Serial redesign of a nanobody against a MoaD/ThiS family protein from Pyrodictiaceae

The target was a MoaD/ThiS family protein from Pyrodictiaceae, and the binder was a nanobody of 125 residues. Residues are numbered sequentially along each chain as shown, not by an antibody scheme.

Target sequence: MNVLVNSNYYLRKLREGRLANINRQSQQDNTTIEVEVIGSLSAKLRTTKLVFSVKGRITVEELLALLANKLTSIFHNARPKPGILIFINGRDYRVYSKDELLGDRLKVVIIQVFHGG

Starting nanobody: EVQLLESGGGLVQPGGSLRLSCAASGRTEFLLYMGWFRQAPGKGREFVATITTGSGSPYYGDSVKGRFTISRDNSKNTAYLQMNSLRAEDTAVYYCAARSGLSSVVSRPELYKYWGQGTQVTVSS

Computed backbone of the complex, before any changes:
Amino acid sequence: MNVLVNSNYYLRKLREGRLANINRQSQQDNTTIEVEVIGSLSAKLRTTKLVFSVKGRITVEELLALLANKLTSIFHNARPKPGILIFINGRDYRVYSKDELLGDRLKVVIIQVFHGG
Amino acid sequence: EVQLLESGGGLVQPGGSLRLSCAASGRTEFLLYMGWFRQAPGKGREFVATITTGSGSPYYGDSVKGRFTISRDNSKNTAYLQMNSLRAEDTAVYYCAARSGLSSVVSRPELYKYWGQGTQVTVSS
Repeated sequence: MNVLVNSNYYLRKLREGRLANINRQSQQDNTTIEVEVIGSLSAKLRTTKLVFSVKGRITVEELLALLANKLTSIFHNARPKPGILIFINGRDYRVYSKDELLGDRLKVVIIQVFHGG
Repeated sequence: EVQLLESGGGLVQPGGSLRLSCAASGRTEFLLYMGWFRQAPGKGREFVATITTGSGSPYYGDSVKGRFTISRDNSKNTAYLQMNSLRAEDTAVYYCAARSGLSSVVSRPELYKYWGQGTQVTVSS
């Protein structure tokens, strides 16, 4: 079952991920990364949610490298395959500067859009 | 934060073979490419080969295609360069390099953040 693209649904989902309230104090400046896989993509990957913790702050390039290594079926040459959207804390990953350090709690949403003919 | 340790260089006659190894340690989960560049005296760094850390897709410089094979053991975070049919012009210091960047251009040394110390390969009759 392919995920039907509904921009209002996905935008609301992404805005919900922008909450800055971190209830758990990060020791040693760790970054927590929560990845949610939406719709039929979760069935194809046999997962709906992945959680990672890494030491220190990371850039968007480092985050995407981690994702590409963990979810090899949706990446080609370290780029998401066509039809794969990736949002980080409510924003498309491409809006971040490549050297920008991300915050210590990252909510990542991965969606496969079906462009139909 | 990532350390690269090279091994396997040496002296070999033309037509011979060598196998280089590069072991990565530290924050290796963010690496996307591991590979080799080489530098002969008086020349800039030349792209040799690189491999993606996830899918294992190899890429080669034109001067080594068909003679060199790059591979990776993901469980050991180690890349290998099998160098066959060596020629005098292959003489150089070989540097392991690794990167996390998203560019599809794999051959530019400035895109590689991490570098090993280099290992000498000398091909001499």

Every structure and every verdict on binding below was computed, and nothing was measured, so whether any of these designs binds is unknown. The starting design had no settled placement on the target: the prediction gave no pose that could be trusted, and no starting contacts can be described. A nanobody normally reaches its target through three loops, CDR1, CDR2 and CDR3, and nearly all the mutations fell there. In each round the incumbent was mutated and compared with its parent. A variant that ranked better became the incumbent; otherwise the incumbent was kept.

Round 1. The mutations p.Leu32Ala/p.Thr52Val/p.Leu102Thr, one in each CDR, were together predicted to strengthen binding, and all three were carried forward. The parent offered no reliable contacts for comparison. In the new pose, Ala32 lightly touched target Ala65 and Ala78, Val52 packed against target Asn77, and Thr102 lay against target Leu64 while its backbone hydrogen-bonded to target Arg79. Smaller side chains at 32 and 102 may have allowed a closer fit, but the three effects cannot be separated.

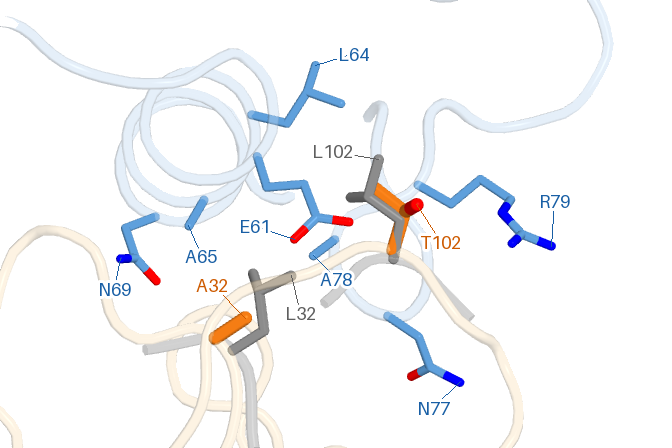
Close-up of p.Leu102Thr/p.Leu32Ala, with old side chains in gray, new ones in orange and the target's Glu61, Leu64, Ala65, Asn69, Asn77, Ala78 and Arg79 in blue. Here and below, any dashes link polar atoms that lie close in one sampled model; some don't hold up in repeat predictions, and the text doesn't count them.

Round 2. The CDR3 mutation p.Thr102Phe was strongly disfavored by the calculation, and Thr102 stayed. In the incumbent this residue packed on target Leu64 and made a backbone hydrogen bond to target Arg79. With Phe102 the prediction no longer settled on a pose. Phenylalanine is much bulkier than threonine, so crowding is a plausible cause.

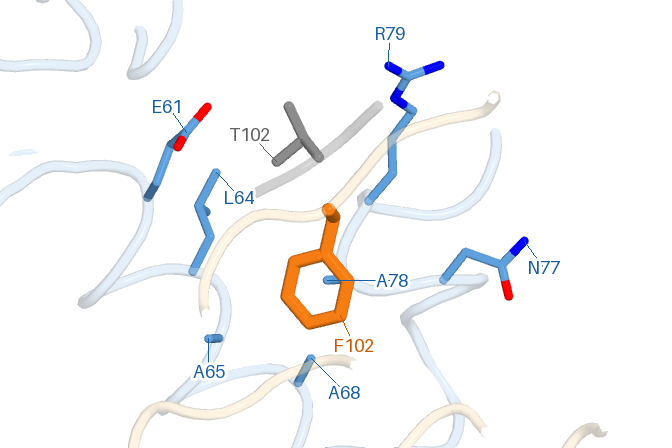
Close-up of p.Thr102Phe laid onto the earlier design's pose, with target residues Glu61, Leu64, Ala65, Ala68, Asn77, Ala78 and Arg79.

Round 3. In CDR1, p.Leu31Tyr was expected to reduce affinity, and the incumbent was retained. Leu31 had contributed a backbone hydrogen bond to target Asn69; the tyrosine variant had no dependable pose. Since any residue here has the same backbone groups, the larger, more polar side chain probably disturbed the loop's placement rather than removing a bonding group.

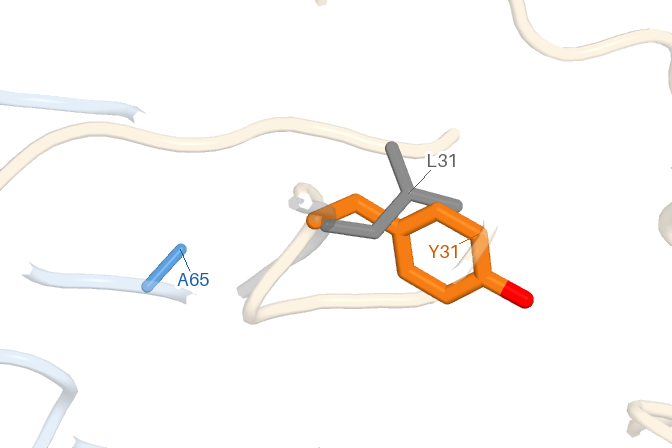
Close-up of p.Leu31Tyr, with target residue Ala65.

Round 4. The mutation p.Gly54Ala, in CDR2, was computed to be highly unfavorable and was dropped. The backbone of Gly54 hydrogen-bonded to target Asn69, and adding a single methyl group left the complex without a trustworthy pose. The likely reading is that there was little room for a side chain at this point.

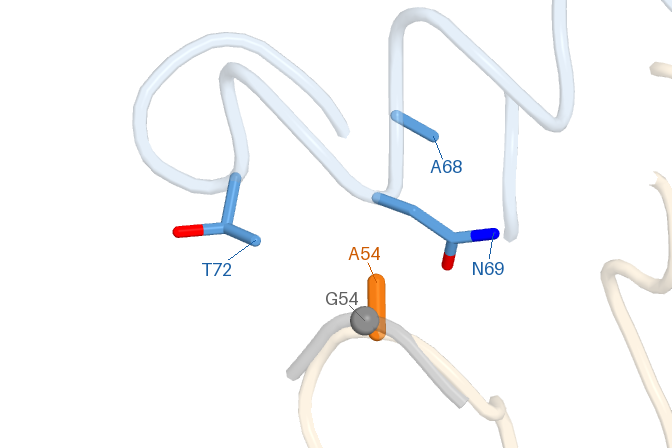
Close-up of p.Gly54Ala, with target residues Ala68, Asn69 and Thr72.

Round 5. Two CDR1 mutations and one in CDR3, p.Phe30His/p.Tyr33Ser/p.Ser104Glu, were together predicted to weaken binding greatly, so none was kept. Phe30 had packed on target Val54, Ile58, Glu62 and Leu66; Tyr33 had packed on target Asn77 and hydrogen-bonded to its backbone; Ser104 had only grazed target Arg79. No reliable pose remained. Histidine is more polar than phenylalanine and serine far smaller than tyrosine, which may have cost apolar and aromatic contact, but the blame cannot be divided.

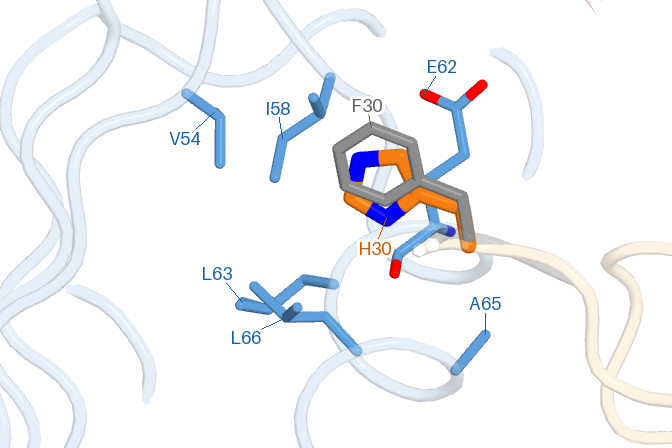
Close-up of p.Phe30His laid onto the earlier design's pose, with target residues Val54, Ile58, Glu62, Leu63, Ala65 and Leu66.

Round 6. The CDR2 mutation p.Ser55Asp was favored by the calculation, and Asp55 joined the incumbent. Ser55 had made no steady contact with the target. Asp55 packed on target His76, hydrogen-bonded to it, and formed another hydrogen bond to the backbone of target Asn77. The longer, negatively charged side chain probably suited this polar loop better than serine did.

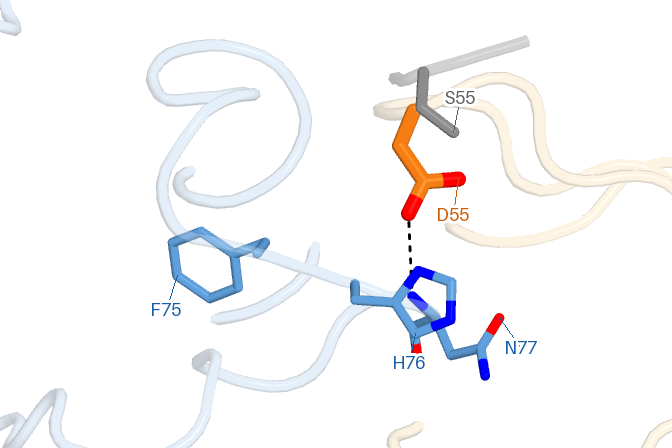
Close-up of p.Ser55Asp, with target residues Phe75, His76 and Asn77.

Round 7. Removing an aromatic ring from CDR2, p.Tyr59Ala was computed to be neither favorable nor unfavorable, and Tyr59 stayed. Tyr59 had packed on and hydrogen-bonded to target Asn77, whereas Ala59 made no steady contact. Elsewhere, Tyr33 and Val52 came to pack on target Ala78, and Ser57 gained a hydrogen bond to target Asn77. These new contacts may have offset the loss.

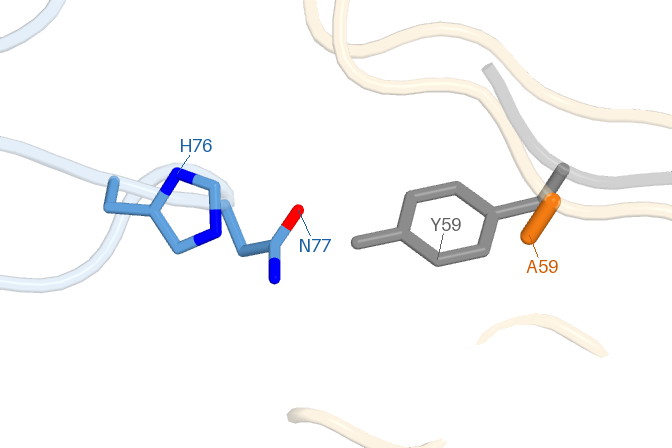
Close-up of p.Tyr59Ala, with target residues His76 and Asn77.

Round 8. For p.Thr53Val, also in CDR2, the calculation expected affinity to be essentially unchanged, and the incumbent stood. Thr53 had hydrogen-bonded to target Asn69; Val53, similar in size but unable to form that bond, only brushed the same residue. The hydrogen bond therefore seems to have carried little predicted weight.

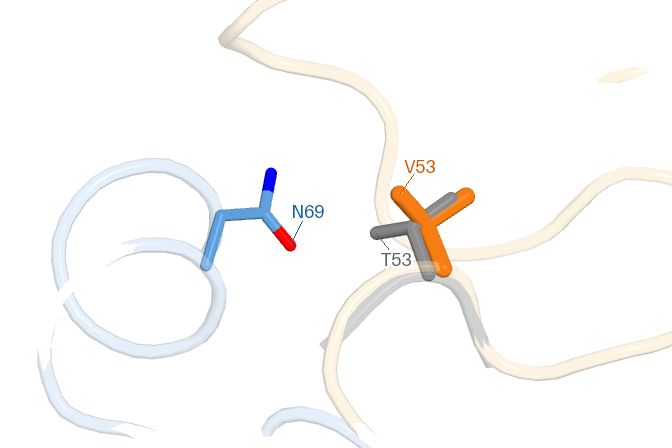
Close-up of p.Thr53Val, with target residue Asn69.

Round 9. At the start of CDR1, p.Arg27Tyr was predicted to weaken binding severely, and Arg27 was retained. Its side chain had hydrogen-bonded to the backbone of target Lys55, on a strand. No confident placement survived with Tyr27. Tyrosine can also hydrogen-bond, but it lacks arginine's charge and flexible reach, which may be what mattered.

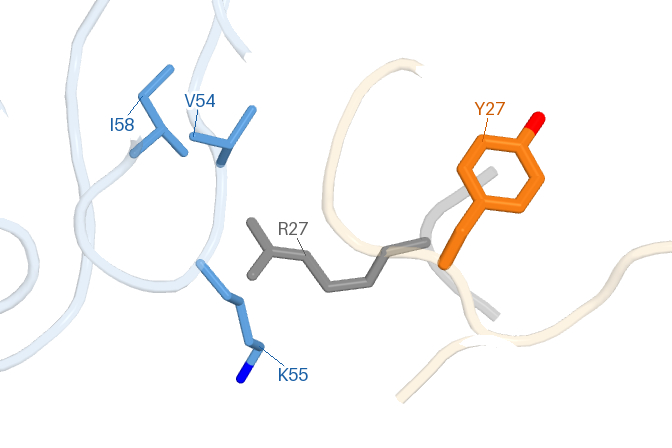
Close-up of p.Arg27Tyr laid onto the earlier design's pose, with target residues Val54, Lys55 and Ile58.

Round 10. The combination p.Gly54Asn/p.Ser57Leu/p.Thr102Trp was disfavored by the calculation, and the incumbent was unchanged. A pose was kept, with several gains: Leu57 packed on target Asn77, Trp102 packed on target Asn77, Ala78 and Arg79 and hydrogen-bonded to the backbone of Asn77, and Arg99 formed a salt bridge with target Glu61. Against this, Asn54 packed on target Ala68 but lost the backbone hydrogen bond to Asn69, and Tyr33 exchanged its bond to the backbone of Asn77 for one to the side chain. Thr102 had packed on Leu64 and Arg79. The contacts alone do not explain the verdict, though the lost Gly54 bond is one candidate.

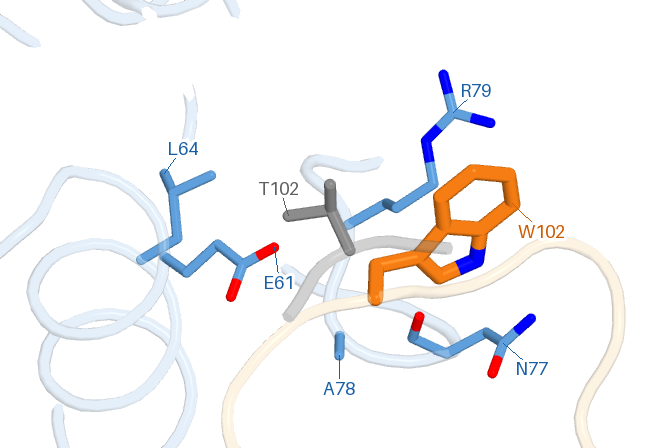
Close-up of p.Thr102Trp, with target residues Glu61, Leu64, Asn77, Ala78 and Arg79.

Round 11. Together, p.Tyr59Pro/p.Ser100Gly/p.Gly101Ile were expected to reduce affinity, and none was adopted. Pro59 lost the contacts of Tyr59 with target Asn77, and Gly100 lost the packing of Ser100 on target Glu61 and Glu62. Ile101 packed on target Leu64, Ala65 and Ala78, where Gly101 had barely reached Glu61 and Ala78. Val52 also gained packing on Ala78, and Thr53 gained contacts with Ala68. However, hydrogen bonds from Tyr33 and Asp55 to the backbone of Asn77, and from the backbone of Gly54 to Asn69, disappeared. Apolar gains apparently did not repay those polar losses.

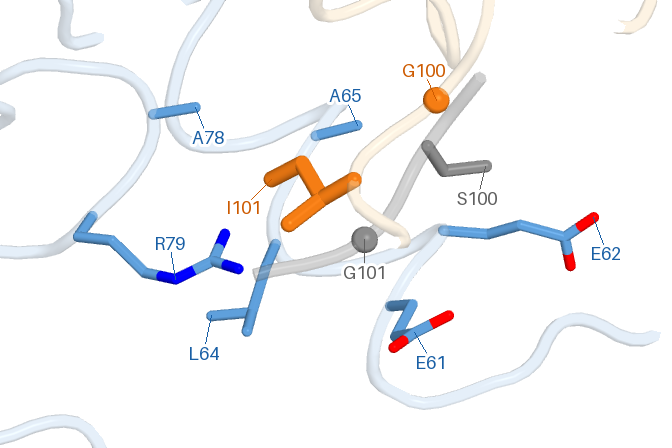
Close-up of p.Gly101Ile/p.Ser100Gly, with target residues Glu61, Glu62, Leu64, Ala65, Ala78 and Arg79.

Round 12. The single mutation p.Phe30Gly was computed to be highly unfavorable, so Phe30 stayed. The phenylalanine packed on target Val54, Ile58, Glu62 and Leu66; glycine has no side chain to do so, and the pose became unreliable. Here the effect belonged to position 30 alone, and lost apolar packing is the natural inference.

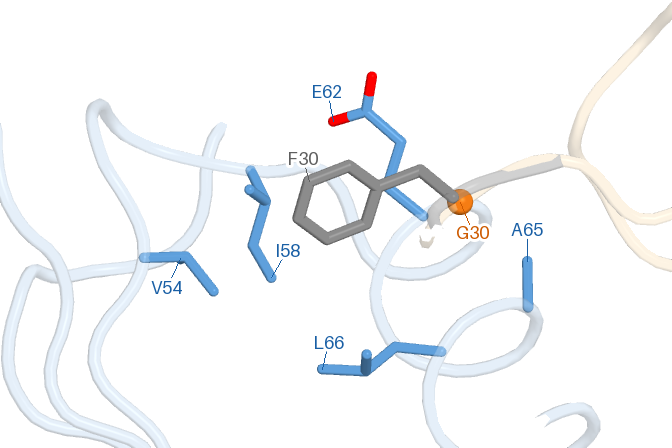
Close-up of p.Phe30Gly laid onto the earlier design's pose, with target residues Val54, Ile58, Glu62, Ala65 and Leu66.

Round 13. With p.Gly54Thr, binding was predicted to weaken greatly, and the glycine was kept. Its backbone hydrogen bond to target Asn69 could no longer be placed with confidence. As with Ala54, a side chain probably crowded this spot.

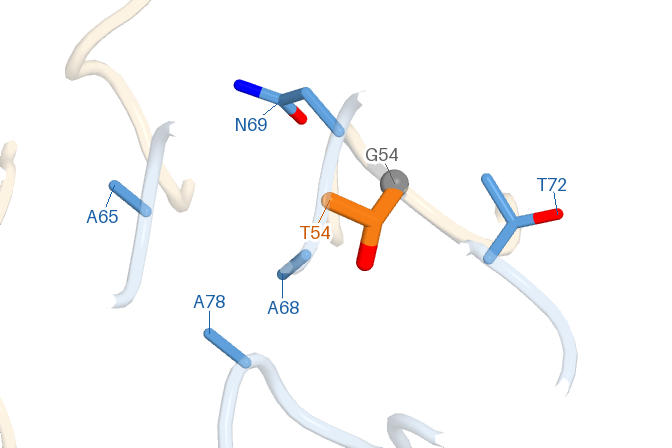
Close-up of p.Gly54Thr laid onto the earlier design's pose, with target residues Ala65, Ala68, Asn69, Thr72 and Ala78.

Round 14. The triple mutation p.Phe30Leu/p.Ser100Thr/p.Thr102Lys was strongly disfavored by the calculation and was discarded. The incumbent had Phe30 against target Val54, Ile58, Glu62 and Leu66, Ser100 against Glu61 and Glu62, and Thr102 against Leu64 and Arg79. The variant had no credible pose. Lys102 would have brought positive charge near Arg79, a possible penalty, but no single change can be blamed.

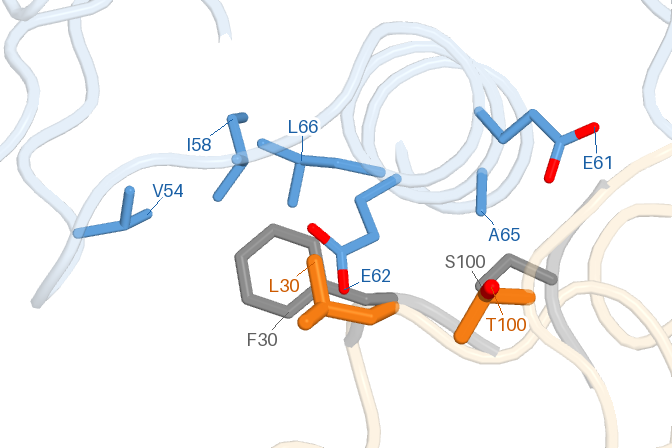
Close-up of p.Phe30Leu/p.Ser100Thr laid onto the earlier design's pose, with target residues Val54, Ile58, Glu61, Glu62, Ala65 and Leu66.

Round 15. Three CDR3 mutations, p.Thr102Leu/p.Ser107Thr/p.Pro109Ala, were together expected to leave affinity about the same, and the incumbent remained. Leu102 packed on target Glu61, Leu64 and Tyr93, in place of Thr102's packing on Leu64 and Arg79. Positions 107 and 109 made no steady contact before or after. One apolar patch seems to have been traded for another.

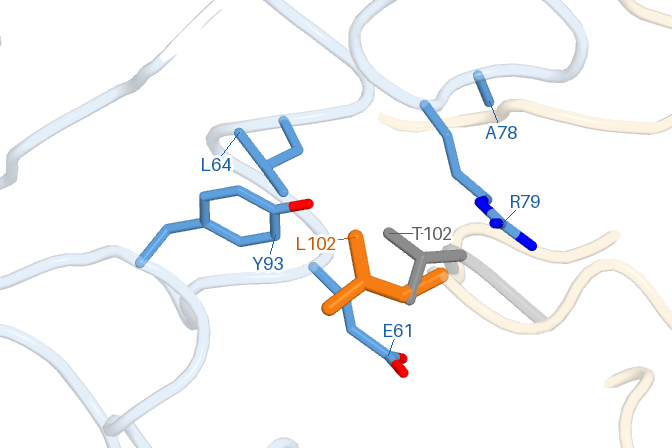
Close-up of p.Thr102Leu, with target residues Glu61, Leu64, Ala78, Arg79 and Tyr93.

Round 16. The set p.Thr28Asp/p.Gly54Ile/p.Asp55Ser was computed to be highly unfavorable, and nothing was carried forward. Thr28 had only skimmed target Asn69, Gly54 had given its backbone hydrogen bond to that residue, and Asp55 had bonded to His76 and the backbone of Asn77. No dependable pose remained. Bulk at 54 and the lost acid at 55 both fit earlier rounds, but their shares are unknown.

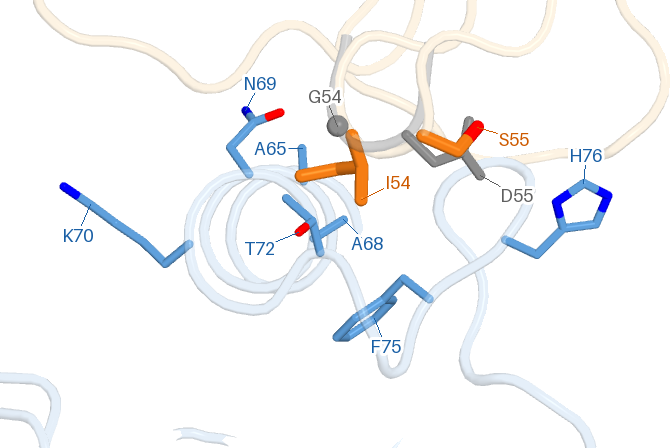
Close-up of p.Gly54Ile/p.Asp55Ser laid onto the earlier design's pose, with target residues Ala65, Ala68, Asn69, Lys70, Thr72, Phe75 and His76.

Round 17. In CDR3, p.Gly101Ser was predicted to strengthen binding, and Ser101 entered the incumbent. Gly101 had barely met target Glu61 and Ala78, whereas Ser101 hydrogen-bonded to Glu61, and neighboring Thr102 gained packing on Ala78. A small hydroxyl group probably suited the acidic side chain.

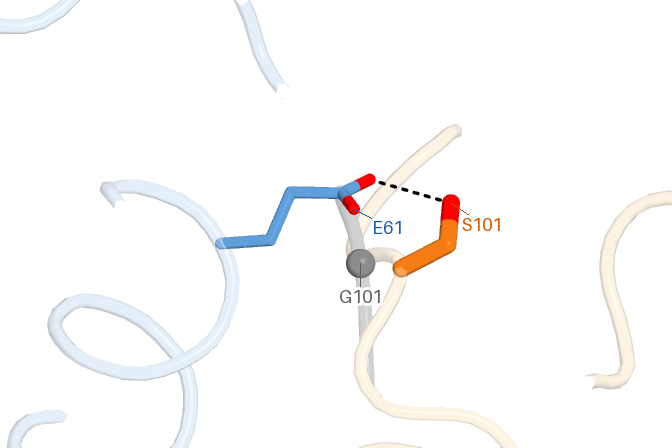
Close-up of p.Gly101Ser, with target residue Glu61.

Round 18. The mutation p.Thr53Val, now tested beside Ser101, was again computed to make little difference, and Thr53 was kept. As before, a hydrogen bond to target Asn69 gave way to a light touch from valine. The agreement suggests that this bond is dispensable in the model.

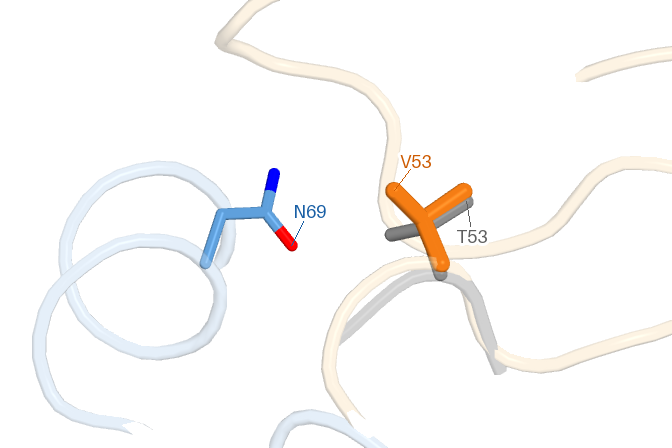
Close-up of p.Thr53Val, with target residue Asn69.

The best design was therefore the incumbent from round 17, which carried p.Leu32Ala/p.Thr52Val/p.Ser55Asp/p.Leu102Thr/p.Gly101Ser relative to the start. It ranked far above the starting design, and its predicted pose was confident.

Final nanobody: EVQLLESGGGLVQPGGSLRLSCAASGRTEFLAYMGWFRQAPGKGREFVATIVTGDGSPYYGDSVKGRFTISRDNSKNTAYLQMNSLRAEDTAVYYCAARSSTSSVVSRPELYKYWGQGTQVTVSS

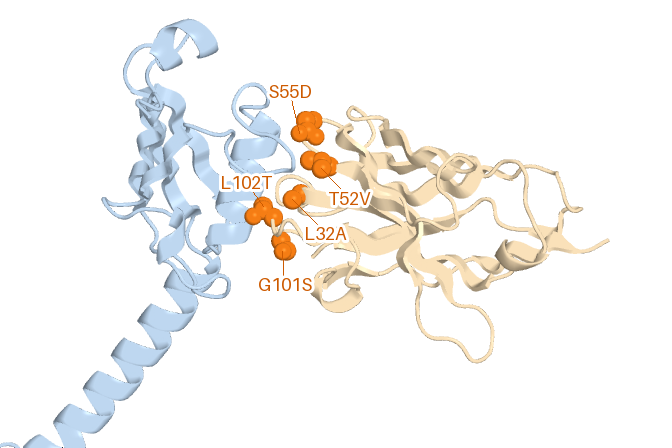
The whole final complex, with the target in pale blue, the binder in pale orange and the side chains that differ from the start as orange spheres.

What the predictions favored was a binder that met the target's helix around Glu61 to Asn69 and its loop around His76 to Arg79 with a few well-matched residues. At binder position 30 they favored a large aromatic side chain against Val54, Ile58 and Leu66: glycine failed alone, and histidine and leucine failed in company. Arg27 was favored for its bond to the backbone of Lys55, and Leu31 over tyrosine. Position 54 was best left as glycine, since alanine and threonine each failed alone and asparagine and isoleucine appeared only in losing sets. An acid at 55 suited His76 and Asn77, and a small hydroxyl residue at 101 suited Glu61. At 102, threonine served well and leucine was tolerated alongside two other changes; phenylalanine was disfavored, as were the sets containing tryptophan or lysine. Positions 53 and 59 were more forgiving, to valine and alanine respectively. One loose end was Glu1, whose negative charge lay near target Glu62 and was never varied. Overall, the predictions favored keeping the anchoring contacts over adding bulk, even when bulk brought new contacts.